# A minibinder on a Rhodobacterales lipocalin

The binder covers a largely nonpolar surface of short strands and their connecting loops on an apolipoprotein D and lipocalin family protein from Rhodobacterales. The target sequence may represent just one domain of that protein. All structures and binding outcomes here come from computer prediction, and none is measured.

Target: MVGCQKPAETVAPMALRNQSAPVAAQVDATEARISGDWRVVAGVGIPVGSKVSIGQGVMAVNGSALPLAQVGPGQFNAAGTALWVHWLDADARTVAMGDPDGHWYFVMDRTGKPGERMTAARTILDWYGYDTTRL

Starting design: MSLSEKLKEEIAEEISKLYAEFKEEVKRGNRFAKKVLEYGVMNAFVAKGGKYSDEDIKEVLRRAYEKAKRNQ

Backbone model:
Amino acid sequence: MVGCQKPAETVAPMALRNQSAPVAAQVDATEARISGDWRVVAGVGIPVGSKVSIGQGVMAVNGSALPLAQVGPGQFNAAGTALWVHWLDADARTVAMGDPDGHWYFVMDRTGKPGERMTAARTILDWYGYDTTRL
Amino acid sequence: MSLSEKLKEEIAEEISKLYAEFKEEVKRGNRFAKKVLEYGVMNAFVAKGGKYSDEDIKEVLRRAYEKAKRNQ
């Protein structure tokens, strides 16, 4: 197996977010507001249908409990990876999250059936420069 | 402490499911998916309790990887 070399295929990054686009996190998205159970309904970097739960400094993805820390308003770190809340709907029913470096982004809904909230989430991720054709 | 064969198989089965779920994203170099796998592997061992030798862990991981390859 390839040991000491860095093969070219490991540096073929996905063009997942326009780096020239402004990007922000939703500042009122605290851990408390996003706590509870979610289902991934669209995503790059996480399988659709994944079960996610958030609470008490943990983000569990299909049972894999990652440490989750809020590092700024609407900005989280999940096991060393950046994860920003880009949109949380008014009822905290649907959430759009992403890595500003563009490696993963996804939409979660507490019921798994977001309805028109999916359109809102997709629009906001598109506005922040993510490639929403992959959602 | 040494794991029984039954526990080794149970943990390997749980881990193989995680590999199957995140295999494509890990192949793409997705660091988030890699972390999900890393913590999921640790959680699978912790869920069964006890302490595990390095040799037990390596054997379980070897089984899980082969299960995931064969079932894809």
């Amino acid at each position: 197996m390839v040991g000491c070399q860095k093969p070219a295929e490991t540096v073929a990054p996905m063009a997942l977010r326009n780096q020239s686009a402004p990007v922000a996190a939703q500042v009122d998205a605290t851990e408390a507001r996003i706590s509870g159970d979610w289902r991934v309904v669209a995503g790059v970097g996480i399988p659709v249908g994944s079960k996610v739960s958030i609470g008490q400094g943990v983000m569990a993805v299909n049972g894999s409990a990652l440490p989750l820390a809020q590092v700024g308003p609407g900005q989280f770190n999940a096991a060393g990876t950046a994860l920003w809340v880009h949109w949380l709907d008014a009822d905290a029913r649907t959430v759009a999250m992403g890595d500003p470096d563009g490696h993963w982004y996804f939409v979660m809904d507490r019921t798994g059936k977001p309805g028109e909230r999916m359109t809102a989430a997709r629009t906001i991720l598109d506005w922040y420069g993510y490639d929403t054709t992959r959602l | 402490m040494s794991l029984s064969e039954k526990l080794k198989e149970e943990i390997a089965e749980e881990i193989s499911k995680l590999y199957a779920e995140f295999k494509e994203e890990v192949k793409r170099g997705n660091r988030f998916a890699k972390k999900v796998l890393e913590y999921g592997v640790m959680n699978a061992f912790v869920a069964k309790g006890g302490k595990y030798s390095d040799e037990d862990i390596k054997e379980v991981l070897r089984r899980a990887y082969e299960k995931a390859k064969r079932n894809q």

The 72-residue binder meets this surface with two helices and the loop between them. Helix 1 lies against the target's Gly45, Ile46, Pro47 and Asn62, while helix 2 covers Val61, Ser64 through Pro67, Ala79 and Trp104. Each mutant is built on, and compared with, the best design so far, called the working design.

## 1. K27E

K27E is expected to be a much stronger binder and becomes the working design. Neither lysine nor glutamate at this helix 1 position keeps steady contact with the target, so contacts do not explain the gain. The charge reversal may act through overall electrostatics or the binder's own conformation.

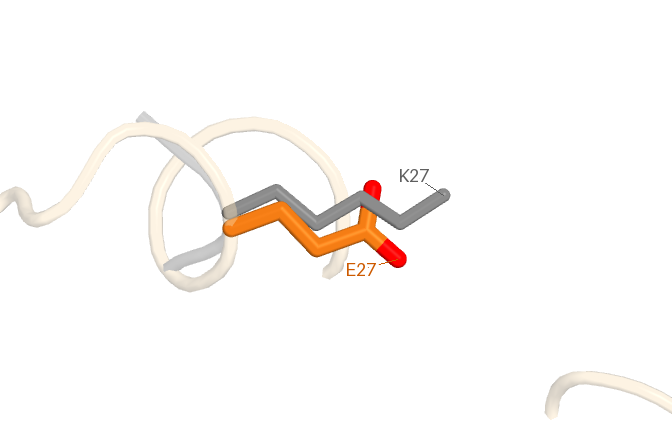
K27E has no target residue near enough to draw; close-ups show the old side chain in gray, the new in orange and target residues in blue. These views use one predicted model apiece and draw its polar contacts as dashes; the text follows the consensus of the predictions, so the two can differ.

## 2. A33W

With A33W, predicted binding is much weaker. Like alanine, tryptophan at this helix 2 position only grazes the target's Gly45. Binder Phe32 picks up target Val61, but binder Phe22 loses Ile46. The bulky ring may disturb neighboring side chains while adding little contact itself.

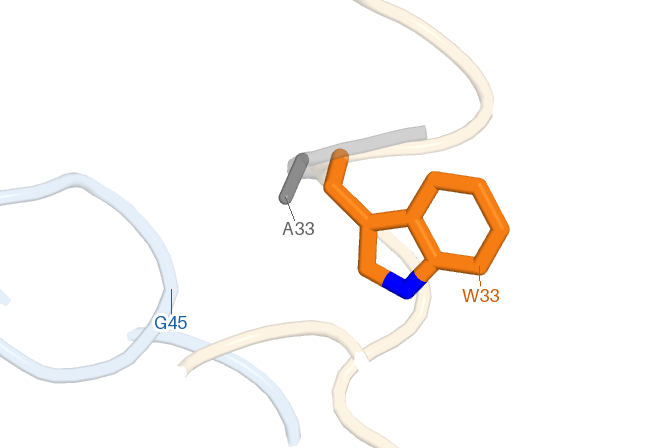
A33W with target Gly45.

## 3. E21F

E21F is expected to bind far more weakly. Glu21, in helix 1, hydrogen-bonds to the target's Asn62, whereas phenylalanine rests against Pro47. The new nonpolar contact apparently cannot replace a polar partner for the asparagine amide.

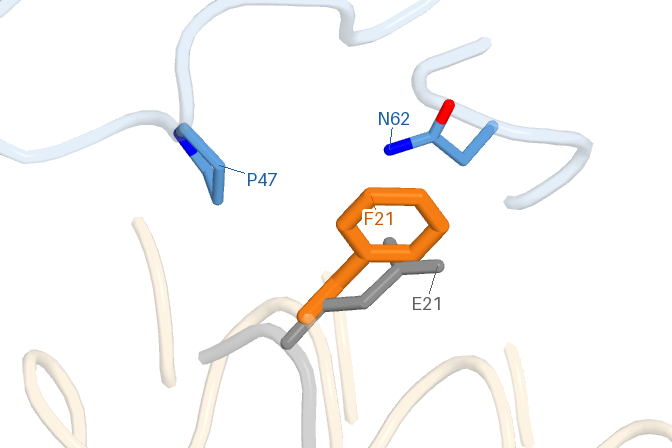
E21F with target Pro47 and Asn62.

## 4. R28N

R28N is expected to be a stronger binder and is carried forward. Arg28, late in helix 1, only brushes target Val11 through Met14, Leu16 and Val44; asparagine makes no lasting contact. Elsewhere, binder Arg31 gains a hydrogen bond to the target's Gly80 backbone, and binder Phe32 reaches Phe106.

In the starting design Arg28 also sits near the target's like-charged Arg134, so removing a long, positive side chain may let the binder settle more closely.

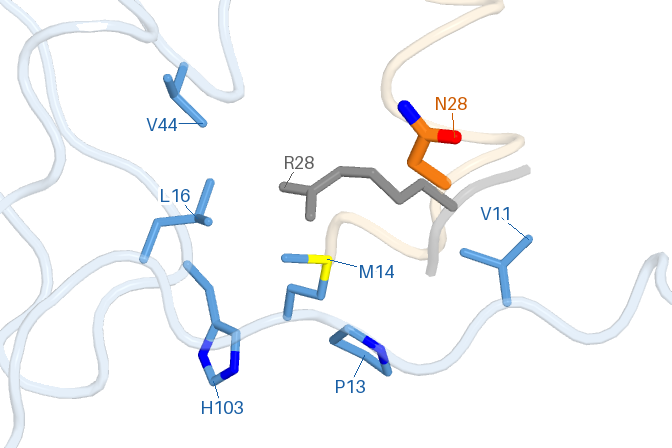
R28N with target Val11, Pro13, Met14, Leu16, Val44 and His103.

## 5. N30S

N30S leaves expected binding about the same, and the working design keeps Asn30. This loop asparagine now hydrogen-bonds to the target's His103 backbone, while serine bonds to the backbone of Gly45 and nestles against it. Binder Glu25 gains target Ile46 as Phe22 loses it, and binder Phe32 adds Met59 and Val61. One backbone bond seems to serve about as well as the other.

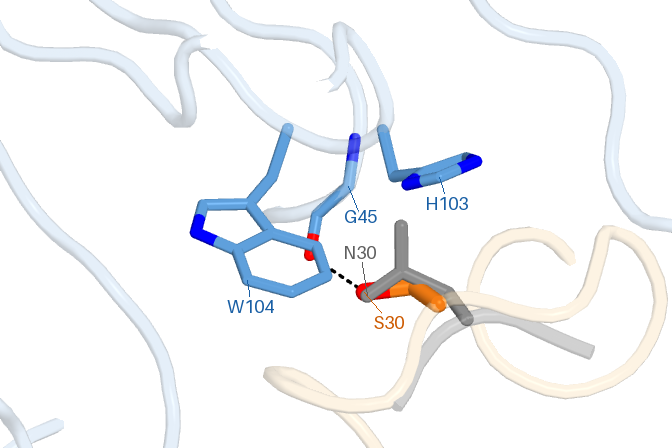
N30S with target Gly45, His103 and Trp104.

## 6. E27P

E27P is predicted to be a much weaker binder, and its placement on the target is uncertain. Glu27 has no steady target contact to lose. Proline, however, lacks a backbone amide hydrogen and probably distorts the end of helix 1, next to the contacting loop.

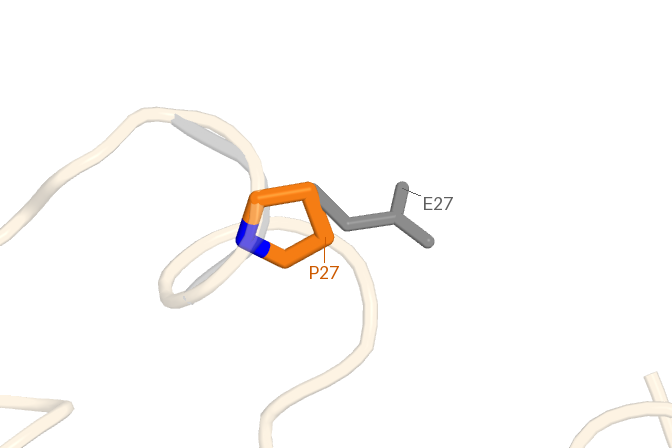
E27P, with no target residue close enough to show.

## 7. K35E

Expected binding drops sharply with K35E. Lys35, in helix 2, lies against the target's Ala79. The mutant docks differently, with glutamate touching target Ala90 and hydrogen-bonding to its backbone. The move suggests that a negative charge here suits the original arrangement poorly.

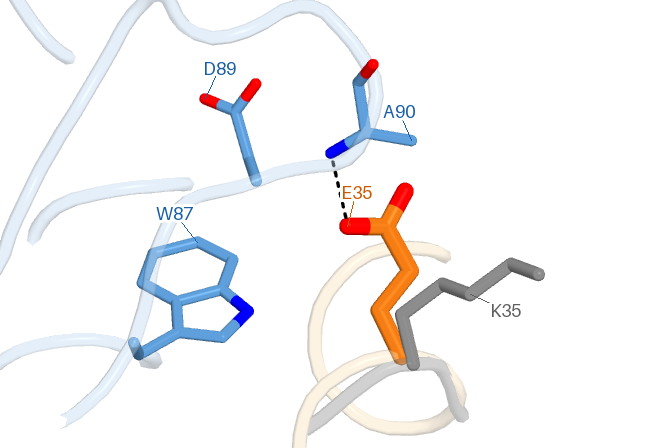
K35E with target Trp87, Asp89 and Ala90, the old binder laid onto the new pose.

## 8. K35Y

The K35Y mutant is expected to be a far weaker binder. Tyrosine keeps lysine's contact with target Ala79 and adds Thr81, and binder Phe32 gains Val61. However, the bond from binder Arg31 to Gly80 disappears, as does Phe32's contact with Phe106. The ring may shift helix 2 away from its better seating.

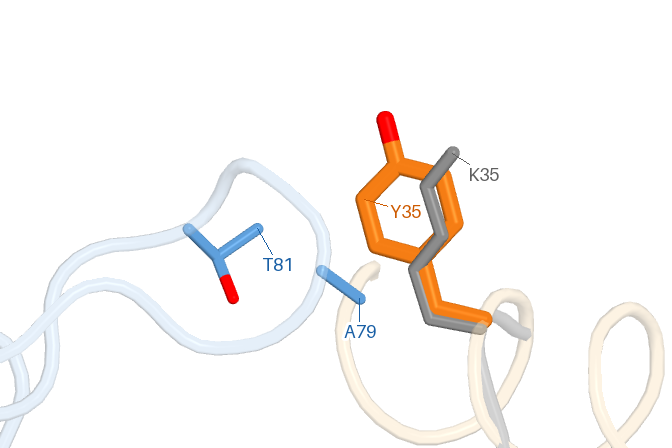
K35Y with target Ala79 and Thr81.

## 9. L18F

L18F makes for a much weaker predicted binder. Leu18, in helix 1, lightly touches the target's Asn62 and Ser64, and phenylalanine presses on both. Binder Gly40 loses its backbone hydrogen bond to Ser64, and binder Phe32 loses Phe106. This polar turn seems to leave too little room for a ring.

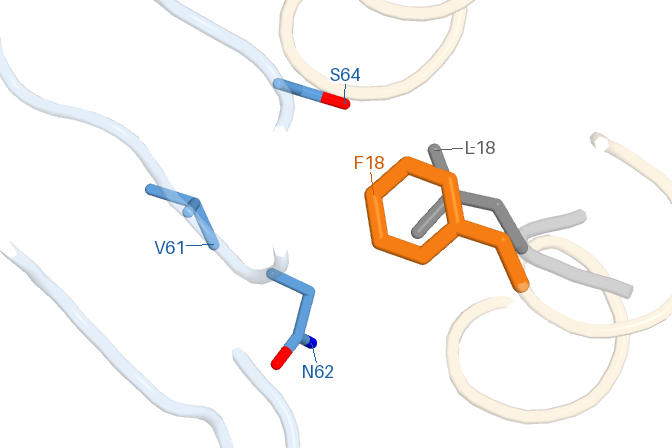
L18F with target Val61, Asn62 and Ser64.

## 10. E25A

E25A is expected to be a weaker binder. Glu25, in helix 1, lies across the target's Gly45 and Pro47, but alanine reaches only Gly45. Binder Arg31 also lets go of Gly80 and Trp104, and binder Phe32 of Phe106. Side-chain length here probably helps support the wider interface.

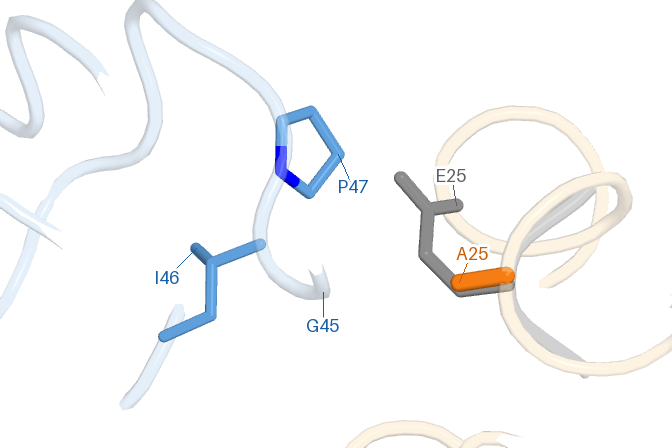
E25A with target Gly45, Ile46 and Pro47.

## 11. F32W

Predicted binding is far weaker for F32W. Phe32, early in helix 2, sits among the target's Ile46, Trp104 and Phe106. Tryptophan retains Trp104 but trades the others for Met59, Val61, Leu66 and Ala78, while binder Arg31 loses Gly80 and Trp104. Although the larger ring is hydrophobic too, its shape appears to fit this hollow less well.

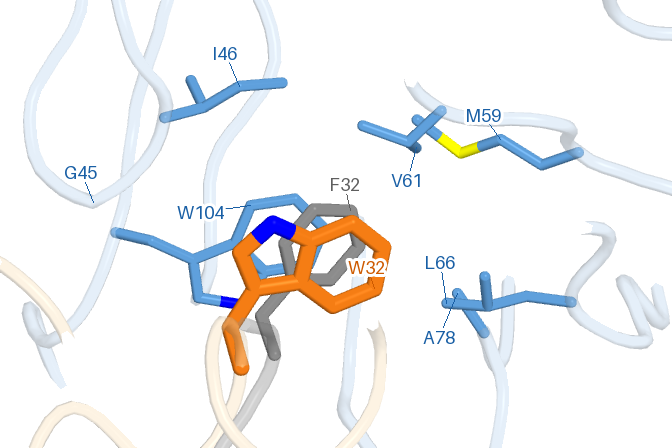
F32W with target Gly45, Ile46, Met59, Val61, Leu66, Ala78 and Trp104.

## 12. Y39W

Y39W is expected to bind more weakly. Both rings at this helix 2 position cover the target's Leu66, Pro67 and Ala79. The extra bulk finds no new partner, and the unchanged contacts leave the loss unexplained.

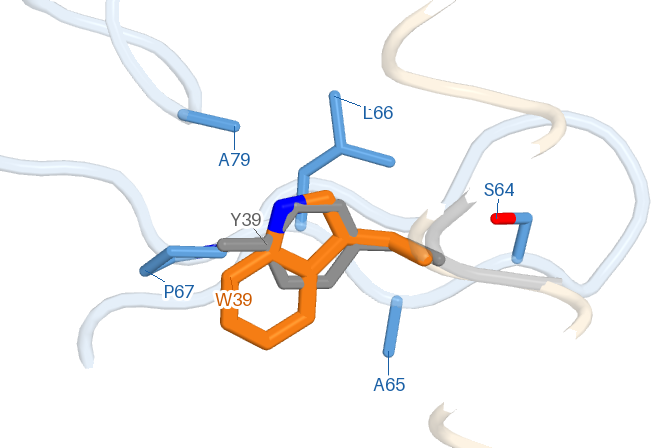
Y39W with target Ser64, Ala65, Leu66, Pro67 and Ala79.

## 13. N30H

A much weaker binder is expected from N30H. Histidine leans on the target's Gly45 without replacing asparagine's hydrogen bond to His103. Binder Phe22, Glu25 and Phe32 rearrange much as with serine, but this time Arg31 also loses target Gly80 and Phe32 loses Phe106. Together, the variants suggest that the loop needs a compact side chain able to bond to target backbone.

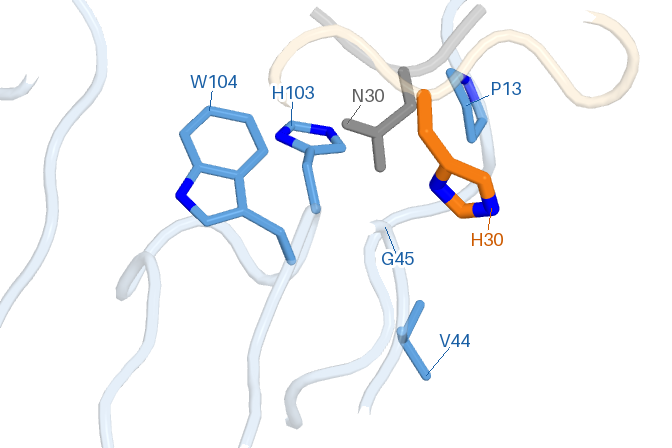
N30H with target Pro13, Val44, Gly45, His103 and Trp104.

## 14. K35L

K35L is also predicted to bind much more weakly. Like tyrosine, leucine adds target Thr81 to lysine's Ala79 contact and brings binder Phe32 onto Val61, at the cost of the Arg31–Gly80 bond and the Phe32–Phe106 contact. Since acidic, aromatic and aliphatic replacements all fare badly, lysine's positive charge or slender, flexible chain may be what matters.

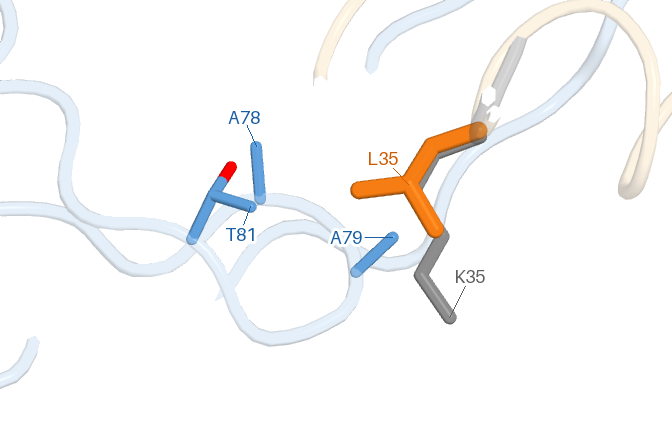
K35L with target Ala78, Ala79 and Thr81.

## 15. E25F

E25F is expected to be a stronger binder, and it becomes the working design. Where glutamate covers target Gly45 and Pro47, phenylalanine spans the whole stretch from Val44 to Pro47. Binder Phe32 also gains Met59. A flat ring plausibly suits the nonpolar surface left open by glycine, and the loss with alanine likewise suggests that coverage counts here.

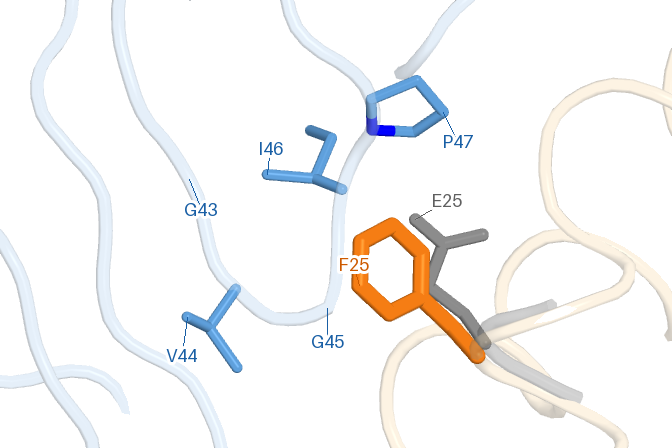
E25F with target Gly43, Val44, Gly45, Ile46 and Pro47.

## 16. F22Y

With F22Y, the design is expected to bind far more weakly. Phe22, in helix 1, rests on the target's Ile46 and Pro47, while tyrosine holds only Pro47. Binder Leu18 and Glu21 both lose target Asn62, and binder Phe32 loses Leu83. The added hydroxyl probably cannot be accommodated without displacing helix 1.

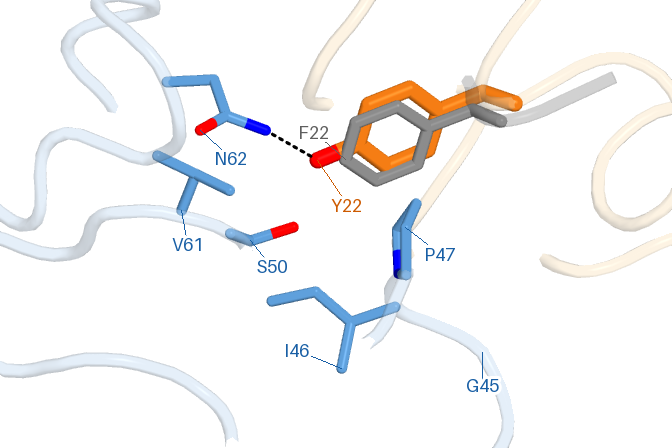
F22Y with target Gly45, Ile46, Pro47, Ser50, Val61 and Asn62.

## The best design

The best design combines K27E/R28N/E25F. It is expected to be a much stronger binder than the starting design, and its interface is predicted with confidence.

Final design: MSLSEKLKEEIAEEISKLYAEFKEFVENGNRFAKKVLEYGVMNAFVAKGGKYSDEDIKEVLRRAYEKAKRNQ

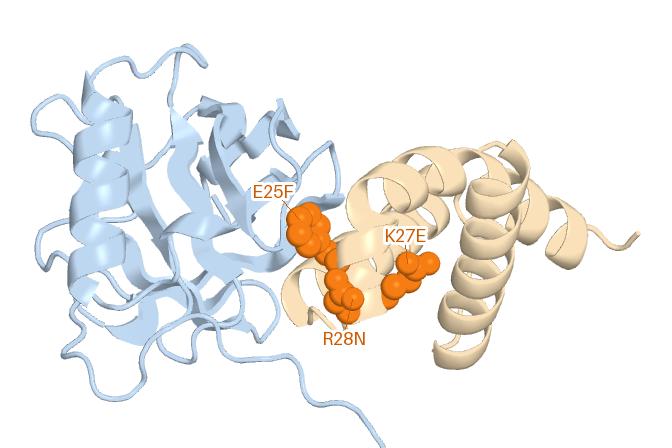
The whole final complex, with the target in pale blue, the binder in pale orange and side chains that differ from the start as orange spheres.

## What this target wants

The predictions favor a closely fitted aromatic core. Binder Phe22 and Phe25 cover the target's Val44–Pro47 stretch, and Phe32 sits among target Ile46, Met59, Leu66, Leu83, Trp104 and Phe106. Binder Tyr39 covers target Ala65–Pro67 and Ala79. Binder Val36 contacts Val61 and Leu66, and Arg31 contacts Thr81 and Trp104, though neither position is varied here.

Around this core, they favor polar anchors: binder Glu21 for target Asn62, and asparagine or serine at binder position 30 for the target backbone. The binder's Val36 and Gly40 backbones also bond to target Ser64, and its Asn43 to the Ala65 backbone. Lysine is preferred at binder position 35. Glutamate at 27 and asparagine at 28 improve on the original positive residues without steady target contact.

The predictions disfavor larger rings at binder positions 22, 32 and 39, and new rings at 18, 21, 30 and 33. They also argue against alanine at 25, proline at 27 and replacing Lys35. Added bulk helps at position 25, where it covers more of the target while preserving the neighboring contacts.